The target is a DegV family protein from a Clostridiaceae bacterium, possibly a single domain of it, and the binder is a nanobody. Every structure and outcome here is computed rather than measured, with each mutation's effect inferred from how a model rates the predicted interface.

Target sequence: MTRGTMDVIRKLSDKMPDNTKEAVINYIENTDTAIGVYNALKTKAPYLPIKLRKSGPVLAIHVGLGFVSVSYITE

Starting nanobody: QVQLVESGGGLVQAGGSLRLSCAASGSIFSPNSTGWYRQAPGKQRELVATIFFDGTTIYADSVKGRFTISRDNAKNTVYLQMNSLKPEDTAVYYCRHIDAFGFGNVSYWGQGTQVTVSS

Numbering is sequential along each chain, without an antibody scheme. The nanobody sits across a target helix bearing D32, I35, Y38, N39 and K42. Its CDR2 covers I35 and Y38 and reaches the strand residue L52, while CDR1 lies near N39 and CDR3 extends toward M1. This design begins as the current lead.

What do N32Q in CDR1 and R96K in CDR3 do?

Result: Computed binding goes down sharply, and the model cannot place the variant reliably. Binder N32 only grazes target N39, whereas R96 forms a salt bridge with target D32. Lysine keeps the charge but may miss arginine's geometry, though neither mutation is tested alone.

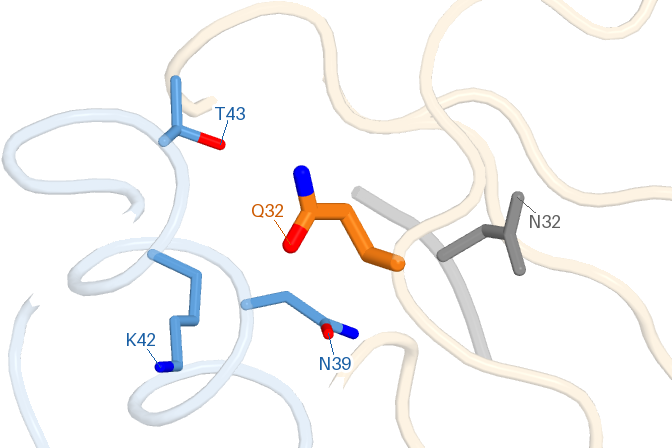
N32Q near target N39, K42 and T43, with the old side chain gray, the new one orange and target residues blue. In every panel, a dashed line is a polar contact in that particular model; only those that persist from model to model count as bonds in the text.

How does CDR2 take F53D and T56W?

Result: Predicted affinity falls steeply, leaving no trustworthy pose. Binder F53 rests against target K42, and T56 hydrogen-bonds to target Y38. Losing the ring or crowding that bond with tryptophan could be responsible.

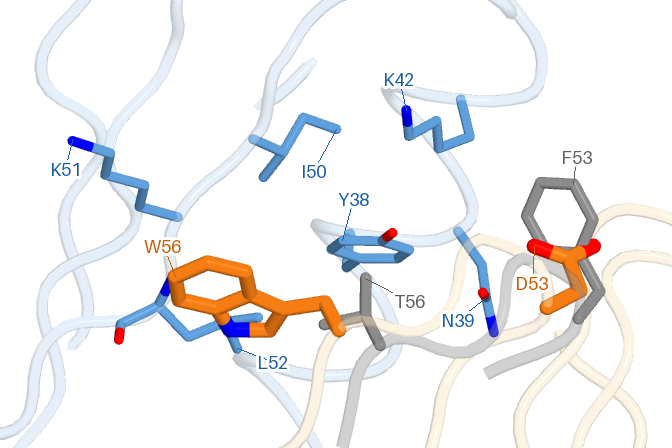
F53D and T56W beside target Y38, K42 and I50.

What about T56N with G104R in CDR3?

Result: This variant is predicted to bind better and becomes the current lead. Binder N56 keeps the contact and hydrogen bond with target Y38, and its longer amide also bonds to the backbone of target I50. That may explain the gain, since R104, like glycine, hardly reaches target M6.

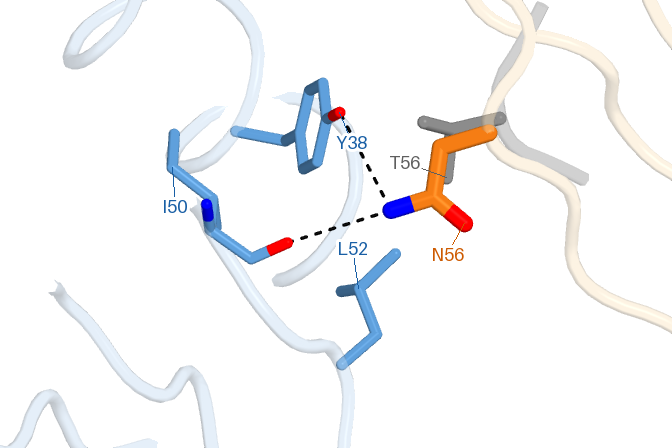
T56N with target Y38, I50 and L52.

What follows from F52T, G102H and N105E?

Result: The variant badly underperforms in silico and has no dependable pose. Binder F52 nestles among target I35, Y38 and L52, a space threonine probably cannot fill. The other mutations confound this, adding bulk near target T43 and charge near G36.

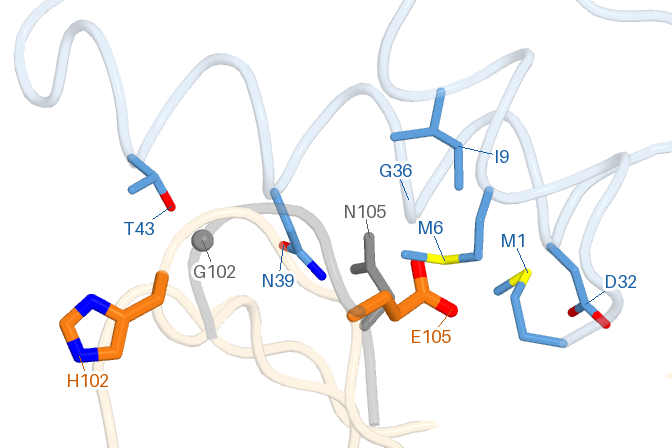
G102H and N105E near target M1, G36 and T43.

How do F103Y and N105Q in CDR3 fare?

Result: Computed binding goes up, and both mutations are kept. The binder's ring at 103 moves from target A40 and K44 to I9 and R10 on another helix. Binder Q105, longer than asparagine, adds a hydrogen bond to the backbone of target G36. Either could contribute.

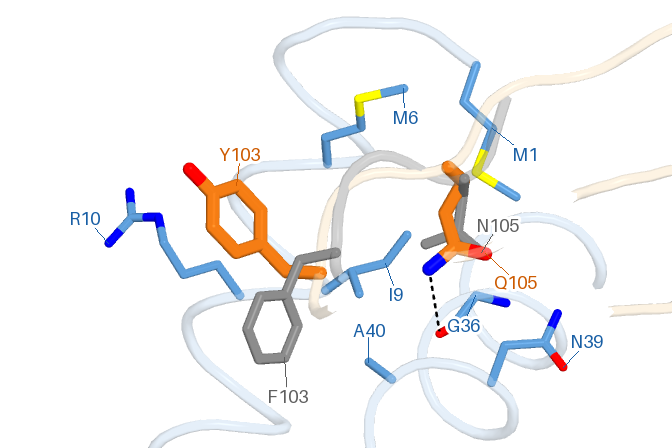
F103Y and N105Q among target I9, R10, G36 and A40.

What happens with P31V, I58L and S107D?

Result: Predicted affinity rises, making this the current lead. Binder V31 still meets target N39, K42 and T43, and L58 still meets I35 and L52. Binder D107 gains a hydrogen bond to the backbone of target M1, where serine had no lasting contact, and G102 gains a backbone bond to target T43. The credit cannot be divided.

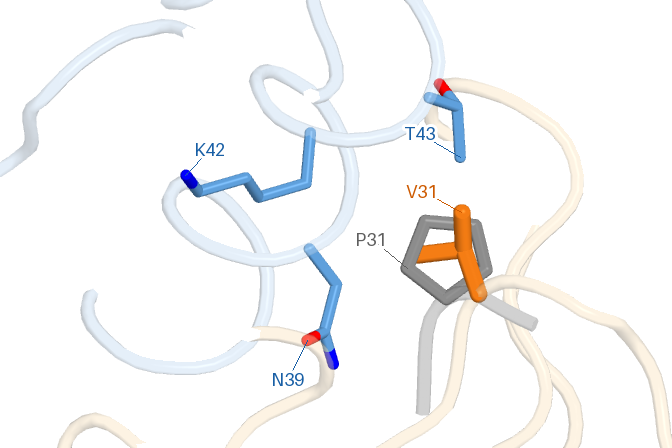
P31V against target N39, K42 and T43.

The next round makes L58Q and G102E. Which way does it go?

Result: It is less likely to bind, by the model, and is set aside. Binder Q58 hydrogen-bonds to target Y27 but leaves I35, as does binder L47, while E102 keeps the backbone bond to target T43. The new polar contact may be poor compensation for lost hydrophobic cover.

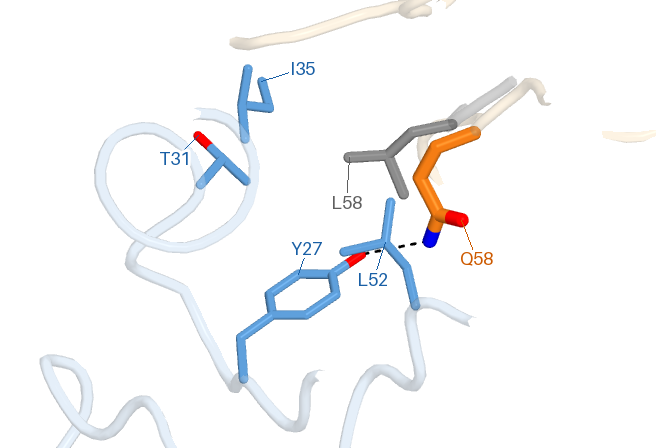
L58Q near target Y27, I35 and L52.

What comes of F52T, I98Y and A100R?

Result: Computed binding drops a long way, with no reliable placement. The binder again loses its ring at 52, while larger side chains replace I98 and A100 near target N39. Both a cavity and crowding are plausible.

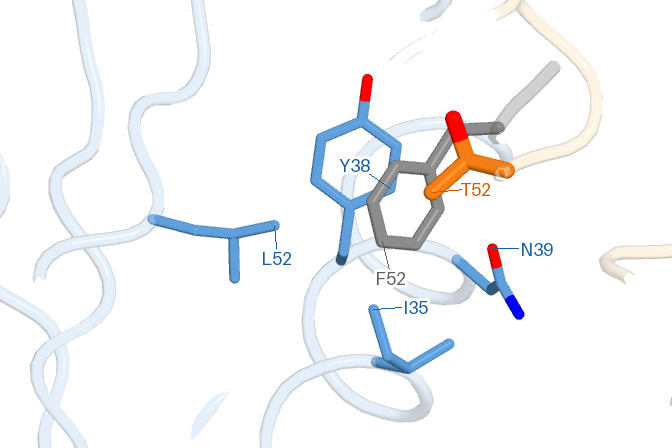
F52T facing target I35, Y38 and L52.

How does the pair F52Y and L58I compare?

Result: It is predicted to bind far worse, and its pose is uncertain. Both binder positions normally touch target I35 and L52. Earlier leads carried isoleucine at 58, so suspicion falls on tyrosine's hydroxyl in this largely nonpolar patch.

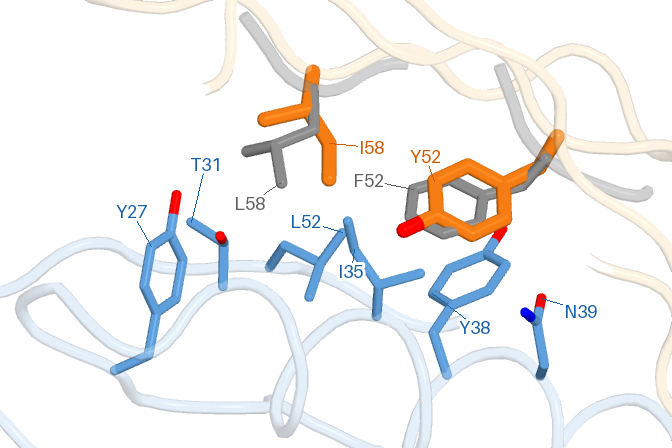
F52Y and L58I around target I35, Y38 and L52.

What is the effect of N56S and L58Y?

Result: Predicted affinity falls heavily. Binder S56 still hydrogen-bonds to target Y38 but loses the bond to I50. Binder Y58 engages target Y27, while positions 47, 50 and 58 all let go of target I35. As with glutamine, reaching Y27 accompanies uncovering I35.

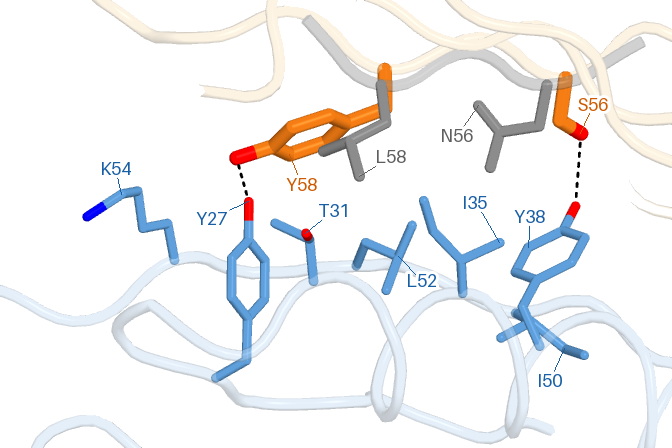
N56S and L58Y with target Y27, I35, Y38 and I50.

Where do N32Y and D54N take the design?

Result: It is much less likely to bind, by the model. Binder position 32 still only brushes target N39. Neutral N54 keeps the hydrogen bond to target Y38 but forfeits the salt bridge with K42, and neighboring N56 loses its bond to target I50. The missing charge is the likelier cause.

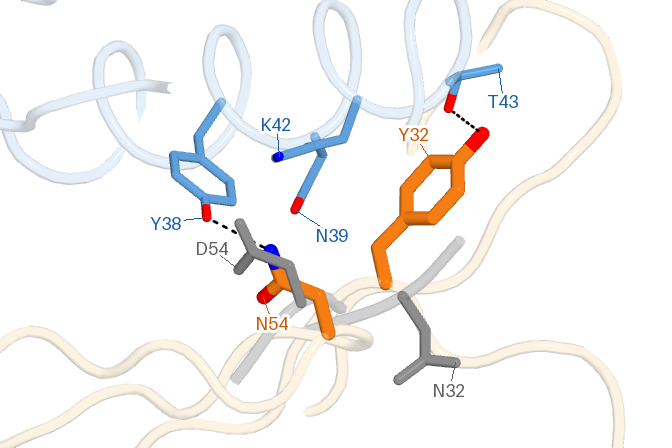
N32Y and D54N near target Y38, N39 and K42.

And D54N together with A100F?

Result: Computed binding goes far down, and the model settles on no convincing pose. The binder again lacks the charge that pairs with target K42, and phenylalanine may overfill alanine's place against target N39.

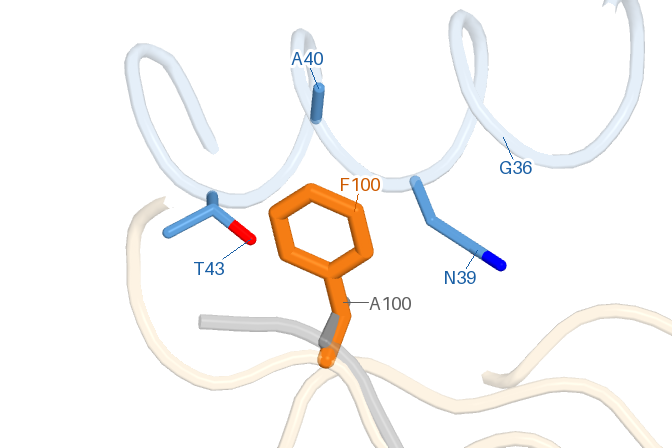
A100F beside target G36, N39, A40 and T43.

What do S33R, T50I and R104K bring?

Result: The variant underperforms in silico by a wide margin, without a credible pose. Binder S33 hydrogen-bonds to target N39, and T50 touches target I35. Larger side chains may not fit there, while position 104 has little contact to lose.

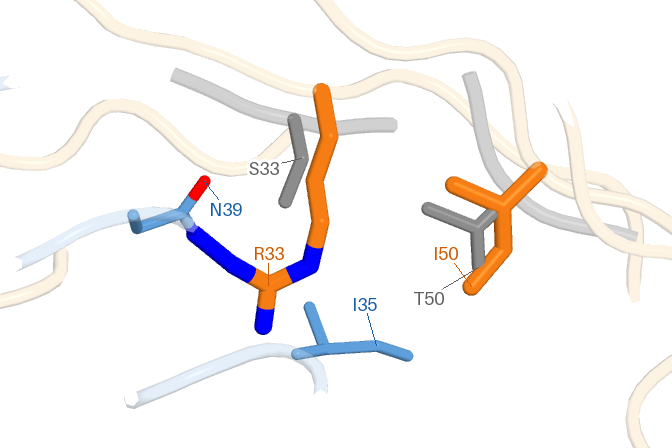
S33R and T50I next to target I35 and N39.

How do S33L and Y103L play out?

Result: The design is predicted to bind worse. Binder L33 trades the hydrogen bond to target N39 for contact with I35, which binder L47 and T50 lose. Binder L103 retains target R10 but misses M6 and I9, suggesting that the ring covers this helix better.

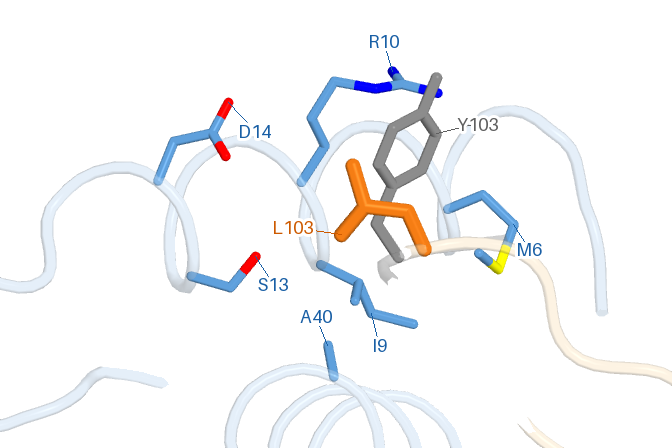
Y103L near target M6, I9 and R10.

What does the model make of T50R and F52Y?

Result: Predicted affinity falls sharply, and no pose can be trusted. Both binder positions adjoin target I35, where a long charged side chain or an added hydroxyl could be hard to bury.

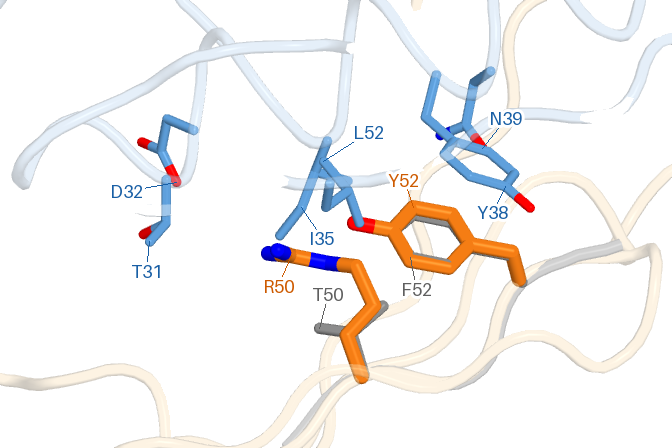
T50R and F52Y, laid onto the earlier design's pose, near target I35, Y38 and L52.

What about N32S, F52Y and G102E?

Result: Computed binding goes down greatly. Binder Y52 keeps phenylalanine's partners and adds target N39, so its own contacts do not explain the drop. Binder S32 stays marginal, E102 lacks the bond to target T43, and N56 loses its bond to target I50.

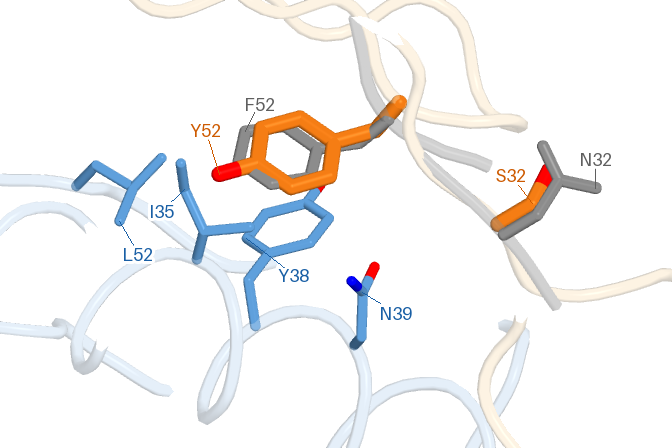
N32S and F52Y with target I35, Y38, N39 and L52.

How do F52I and L58W turn out?

Result: This variant is far less likely to bind, by the model, and cannot be positioned reliably. Isoleucine keeps binder position 52 hydrophobic but lacks a flat ring, and tryptophan at 58 may crowd target I35 and L52.

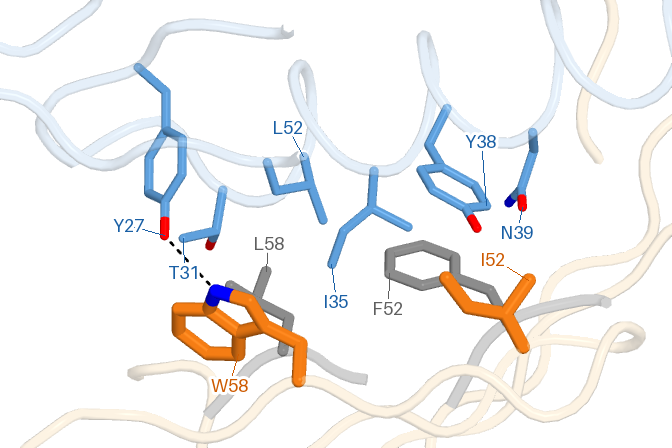
F52I and L58W around target Y27, I35, Y38 and L52.

The best design is the lead from round 6, carrying P31V, T56N, I58L, F103Y, G104R, N105Q and S107D. It has a confidently modelled interface and is predicted to bind far better than the start.

Final nanobody: QVQLVESGGGLVQAGGSLRLSCAASGSIFSVNSTGWYRQAPGKQRELVATIFFDGNTLYADSVKGRFTISRDNAKNTVYLQMNSLKPEDTAVYYCRHIDAFGYRQVDYWGQGTQVTVSS

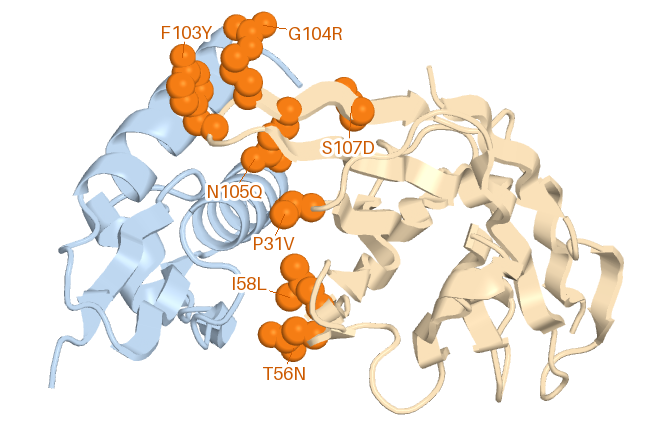
The final complex, with the target pale blue, the binder pale orange and side chains that differ from the start as orange spheres.

The predictions favor close cover of target I35, Y38 and L52, with phenylalanine at binder position 52, leucine or isoleucine at 58, and L47 and T50 alongside. Around this core, they favor binder D54 paired with target K42, R96 with target D32, and D61 with target K54. Short polar side chains suit the hydrogen bonds from binder S33 to target N39 and from N56 to target Y38 and I50. In CDR3, the favored design lays Y103 against target M6, I9 and R10, while Q105 and D107 bond to the target backbone at G36 and M1.

Although mutations were always tested in groups, the predictions argue against replacing binder F52, neutralizing D54, enlarging positions 33, 50 or 100, or giving up target I35 for a hydrogen bond to Y27.